Fitting a minibinder to a GIY-YIG catalytic domain

The site on this GIY-YIG catalytic domain-containing protein posed a problem of charge and shape. It was rich in arginine and lysine, with acidic residues and glycine-containing loops among them. Burying such polar groups costs them their water, so a binder has to supply replacement partners at the right distances.

Target sequence: MERVIYVGDAKDVIKRILTNHCRGNVEGSAFRKHVAESMGYKIKTTYRSSGSKKVRIDHPNPSEAEKKITAYIRSGKWKYVICDSYEEAHDFQWYVIERLKPLLNKDCKAWNSKNFQRCQILLNQLESSKALDCEQLKNALSGPGVYVFYHTENLNYLGDK

Starting binder, 63 residues: MPAELSEREREDAMQQMYEIGLRRYGDSFEPGSAAYDEFQRLIDAYLDVNDFDPAGFEAWLNS

All structures and outcomes here were computed, and none came from an assay. Each round altered the current lead, initially the starting design, and was compared with it. Changes always refer to the binder, and the partners those residues touched belong to the target.

Following Glu11Lys and Tyr36Met in round one, the target was predicted to be bound far worse. In the first helix, Glu11 had formed a salt bridge with the target's Arg16 and a hydrogen bond to its Ala30 backbone. Tyr36, in the second helix, had only grazed the target. The variant could not be placed reliably, so its contacts were unknown, though a lysine facing Arg16 would plausibly be repelled. The starting design stayed.

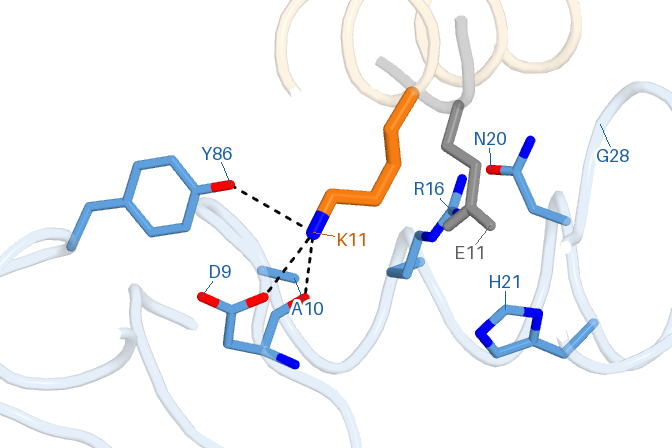
Glu11Lys near the target's Arg16, Asn20 and Gly28, with the old side chain gray, the new one orange and target residues blue. Dashes in these pictures mark polar contacts in a single prediction; the discussion ignores those that don't recur across predictions.

Carrying Glu11Arg, Asp12Glu and Glu19Asp, the modelled complex of round two appeared less stable and was set aside. Arg11 merely rested against the target's Gly28, and Glu12 had no lasting partner, so both positions lost their salt bridges to Arg16. Asp19 gained one to Lys15, which apparently did not compensate.

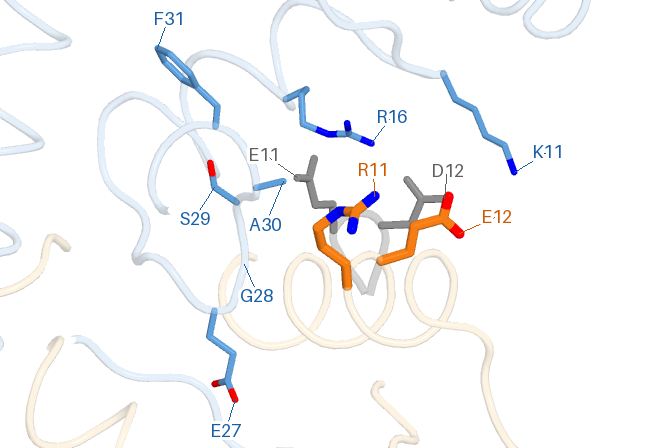
Glu11Arg and Asp12Glu near the target's Arg16, Gly28 and Ala30.

In round three, Arg8Val and Glu30Asp left predicted binding about as it was, and neither was kept. Valine gave up the first-helix arginine's salt bridge to the target's Asp9 and hydrogen bond to Tyr86, but also removed a positive charge beside Arg16, so the effects may have cancelled. In the binder's central loop, Asp30 paired with Arg23 instead of Arg74.

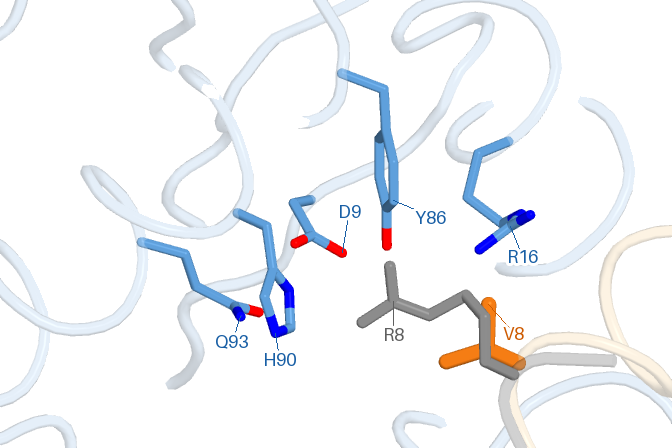
Arg8Val near the target's Asp9, Arg16 and Tyr86.

The Tyr18Leu, Asp37Leu and Asp48Tyr variant of round four roughly kept its predicted affinity and did not replace the current lead. Leu18, in the first helix, still touched the target's Thr19 but lost Gly24 and the hydrogen bond to Asn25. In the second helix, Leu37 lost a faint contact with Ser63, while Tyr48 kept the backbone bond to Ser50 and added packing against Ser49, perhaps offsetting the losses.

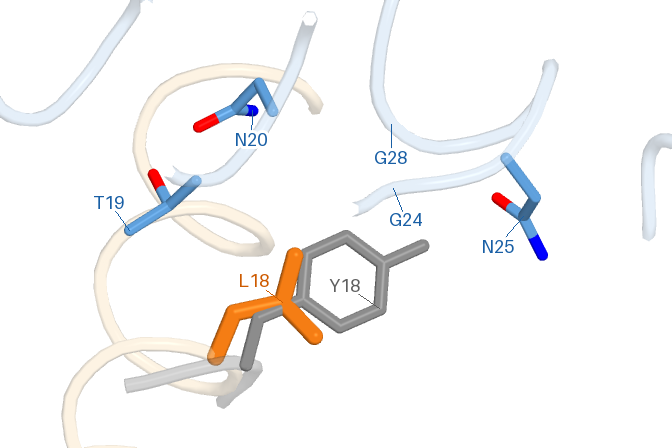
Tyr18Leu near the target's Thr19, Gly24 and Asn25.

Following Arg8Glu and Pro31Ala in round five, the target was predicted to be bound far better, and this design became the current lead. Glu8 turned the repulsion with the target's Arg16 into a salt bridge, although it now sat near the like-charged Asp9. In the central loop, Pro31 had simply lain against Arg23. Ala31 made a backbone hydrogen bond with that residue and touched Asn25 and Glu66, probably helped by having the amide hydrogen that proline lacks. Either change could have supplied the gain.

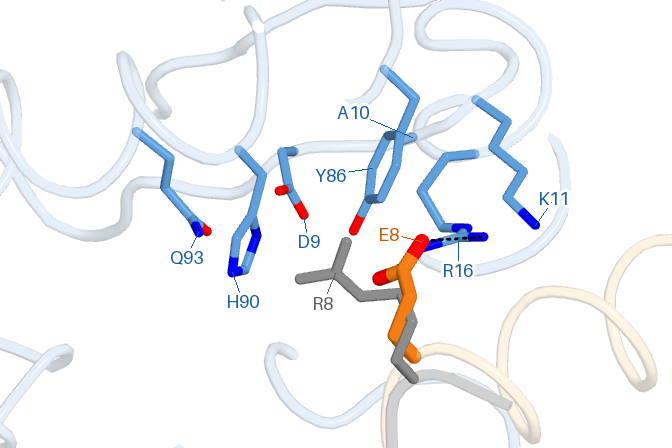
Arg8Glu near the target's Asp9, Arg16 and Tyr86.

Carrying Tyr18Met and Phe29Gly, the modelled complex of round six appeared less stable, so the current lead stood. Tyr18 had by now spread across the target's Thr19, Asn20, Gly24 and Gly28, with hydrogen bonds to Asn25 and the Gly28 backbone. Methionine retained only Thr19. Gly29 preserved the backbone bond to Arg23 but may have loosened the binder's loop. Since Leu18 had been tolerated earlier, losing the ring was not necessarily the cause.

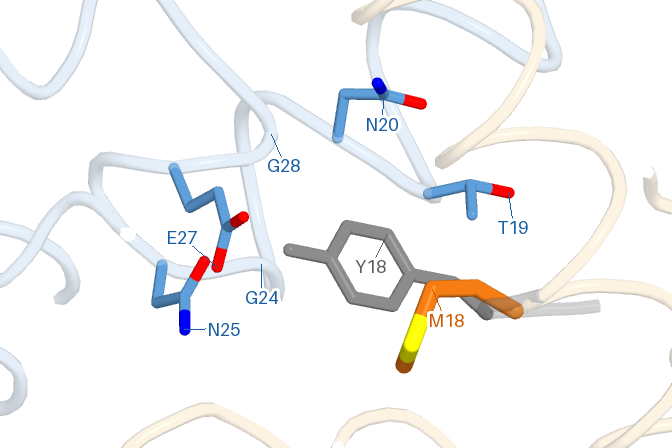
Tyr18Met near the target's Thr19, Asn25 and Gly28.

In round seven, Glu11Asn and Glu30Asp weakened predicted binding and were dropped. The shorter, neutral Asn11 kept only a backbone bond to the target's Asn20, losing Arg16, Gly28, Ser29 and Ala30. Asp30 held on to Arg74 and added a salt bridge to Arg23, making position 11 the likelier source of the loss.

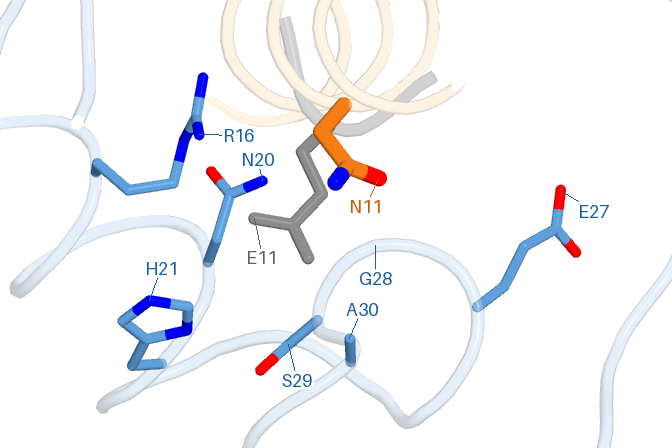
Glu11Asn near the target's Arg16, Asn20 and Ala30.

The Glu4Phe, Tyr36Phe and Val49Thr variant of round eight gained predicted affinity and became the current lead. Phe4, near the binder's amino terminus, lost a salt bridge to the target's Lys53. Phe36 still lay against Gly24 and Asn25 but lacked tyrosine's hydrogen bonds to Asn25, and Thr49, like valine, only brushed Ser50. These contacts did not explain the improvement.

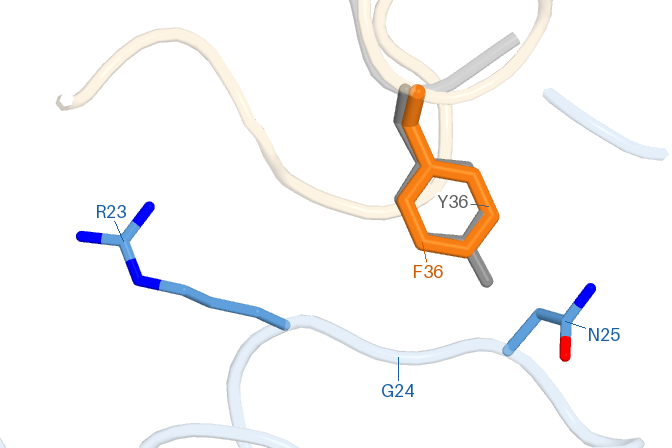
Tyr36Phe near the target's Arg23, Gly24 and Asn25.

Following Ala3Thr, Glu7Lys and Gly32Tyr in round nine, the target was predicted to be bound worse, and none was retained. Lys7, in the first helix, still touched the target's Ala30 but lost the salt bridge to Lys33 without finding another. Thr3 had less contact with Gly51 than alanine had. Tyr32 leaned on Arg23, while the binder's Phe29 lost its backbone bond there, suggesting a disturbed loop.

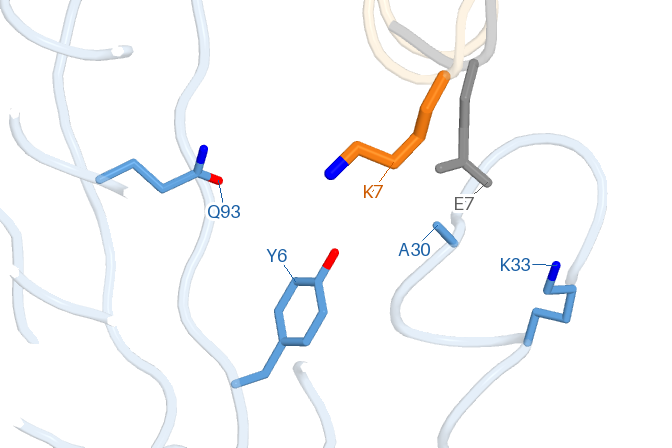
Glu7Lys near the target's Ala30 and Lys33.

Carrying Glu8Leu and Glu30Ala, the modelled complex of round ten appeared about as stable as the current lead, which stayed. In that design's model, Glu8 showed only its unfavorable approach to the target's Asp9. Leucine removed this and just grazed Arg16 and Tyr86. Ala30 of the binder still touched Arg23 but lost the salt bridge to Arg74. Neither acid seemed essential here.

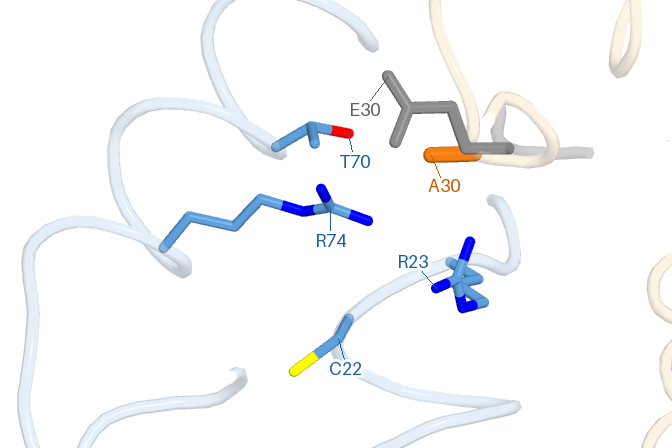
Glu30Ala near the target's Arg23 and Arg74.

In round eleven, Ala31Leu and Leu47Val greatly weakened predicted binding and were discarded. Leu31 shifted to the target's Lys67 and Thr70, abandoning Asn25, Glu66 and the backbone bond with Arg23. The binder's Tyr18 also lost its bonds to Asn25. Val47, in the second helix, preserved leucine's contacts with Arg48 and Ser50, so crowding at position 31 was the more plausible explanation.

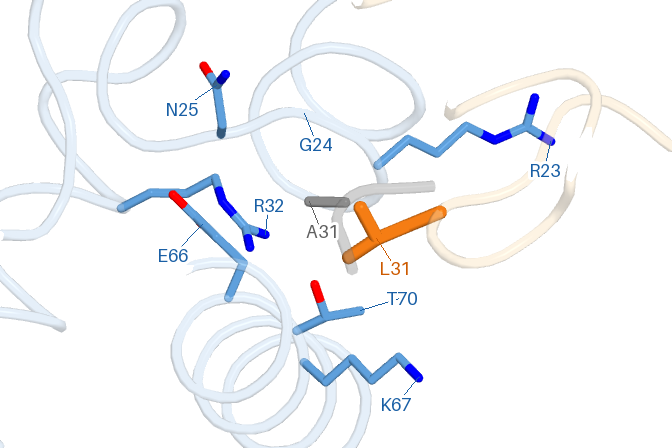
Ala31Leu near the target's Arg23, Asn25, Lys67 and Thr70.

The Glu7Arg, Glu8Asp and Ile20Leu variant of round twelve gained predicted affinity and became the current lead. Arg7 traded the target's Lys33 for a salt bridge to Asp9 and hydrogen bonds to Tyr6 and Gln93. Its long side chain and branched guanidinium could evidently reach partners that lysine had not. Asp8 remained near Asp9 but paired with Arg16 and hydrogen-bonded to Tyr86. Position 20 made no lasting contact before or after. The two neighboring charges may have worked together.

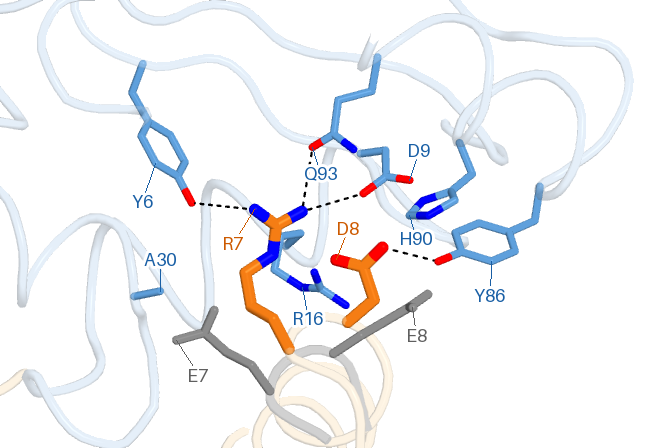
Glu8Asp and Glu7Arg near the target's Tyr6, Asp9, Arg16, Tyr86 and Gln93.

Following Ala31Tyr, Phe36His and Asp37Gln in round thirteen, the target was predicted to be bound far worse, leaving the current lead in place. Tyr31 kept alanine's contacts, so bulk was not clearly at fault. His36 exchanged packing against the target's Gly24 and Asn25 for a hydrogen bond to the Arg23 backbone, and Gln37 lost the bond to Ser63. The binder's distant Arg7 also lost its three polar partners, suggesting a wider shift.

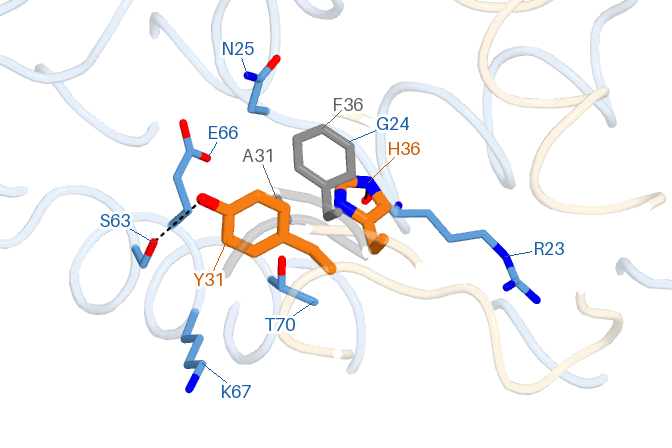
Ala31Tyr and Phe36His near the target's Arg23, Gly24, Asn25 and Glu66.

Carrying Glu11Asp and Phe36Tyr, the modelled complex of round fourteen appeared far less stable, and both changes were dropped. Asp11 kept the salt bridge to the target's Arg16 but, one methylene shorter, no longer reached Ser29 or the Ala30 backbone. Tyr36 kept its packing and regained a bond to the Asn25 backbone. Although the changes were not separated, this suggested that position 11 needed length as well as charge.

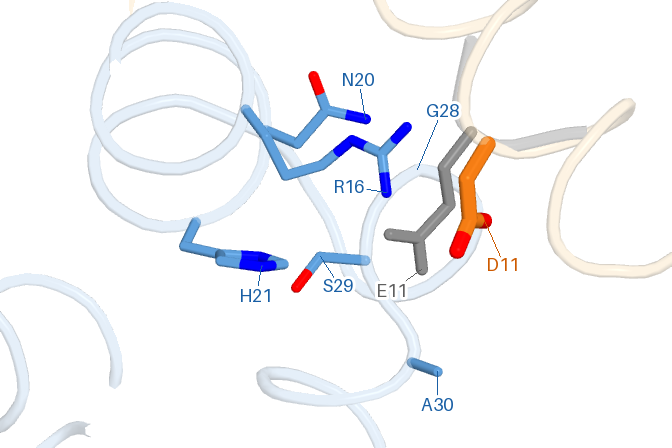
Glu11Asp near the target's Arg16, Ser29 and Ala30.

In round fifteen, Arg10Met, Glu11Leu and Ala31Gly greatly weakened predicted binding and were not kept. Met10 lost a marginal contact with the target's Glu27. Leu11 still lay against Arg16 but could form neither the salt bridge nor the bond to Ala30. Gly31 kept the backbone bond with Arg23 and added one to Thr70, yet lost the packing against Asn25 and Glu66. Both the missing carboxylate and the missing methyl could have mattered.

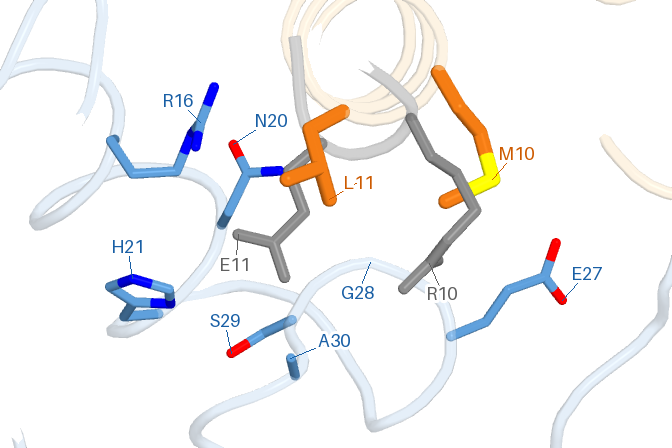
Glu11Leu and Arg10Met near the target's Arg16, Glu27 and Ala30.

The Asp8Gln, Gly32Asn and Leu47Asn variant of round sixteen lost much of its predicted affinity, and the current lead stood. Gln8 hydrogen-bonded to the target's Asp9 and Arg16 in place of the Arg16 salt bridge, while the binder's Arg7 lost Tyr6 and Gln93. Asn32, like glycine, hardly touched the target. Asn47 lost most contact with Arg48 and the backbone bond to Ser50. Neutral residues had been tolerated at position 8 before, so charge alone was an uncertain explanation.

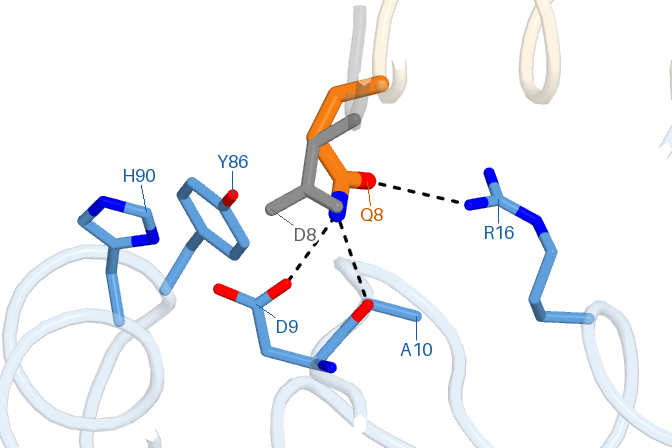
Asp8Gln near the target's Asp9, Arg16 and Tyr86.

Following Met14Ser, Gly26Asp and Ala31Asp in round seventeen, the target was predicted to be bound far worse, and the variant was set aside. No dependable pose emerged. Met14 had covered the target's Gly28, and Gly26 had brushed Arg23 from the central loop. Serine may have been too small for the first role, while Asp31 would have brought a negative charge close to Glu66.

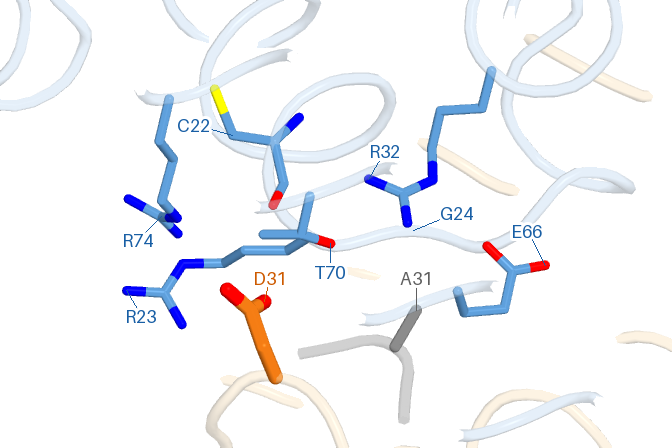
Ala31Asp, laid onto the earlier design's pose, near the target's Arg23, Glu66 and Thr70.

The best design overall came from round twelve. It had a confidently modelled interface and was predicted to bind far better than the start, carrying Glu4Phe, Glu7Arg, Arg8Asp, Ile20Leu, Pro31Ala, Tyr36Phe and Val49Thr.

Final binder: MPAFLSRDEREDAMQQMYELGLRRYGDSFEAGSAAFDEFQRLIDAYLDTNDFDPAGFEAWLNS

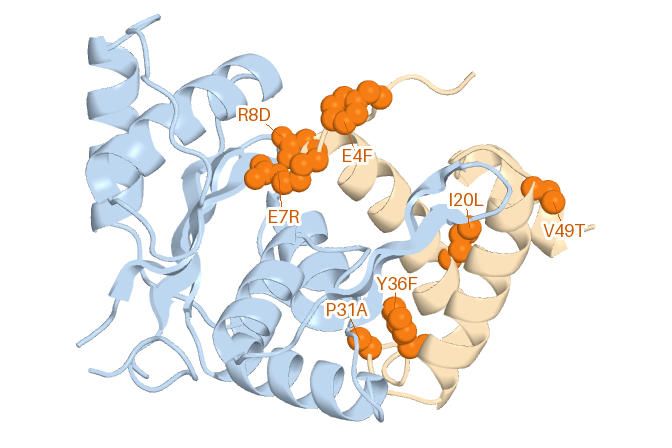
The whole final complex, with the target pale blue, the binder pale orange and side chains that differ from the start as orange spheres.

Taken together, the predictions favored acidic binder residues around the target's Arg16, above all Glu11, which also reached the Ala30 backbone. Asp8 and Asp12 completed that group, and Arg7 beside them served the target's Tyr6, Asp9 and Gln93. Around the target's Arg23 to Asn25, they favored a small Ala31 with a free backbone amide and the rings of Tyr18 and Phe36, though Leu18 was tolerated once. In the second helix, the binder's Asp44, never varied, paired with the target's Arg48, Lys54 and Arg56, beside a nonpolar Leu47. Position 30 was comparatively forgiving. Because changes always came in groups, each preference remained an inference, but the predictions argued most consistently against reversing, removing or shortening the acid at position 11, and against replacing Ala31 with glycine, a bulky residue or an acid.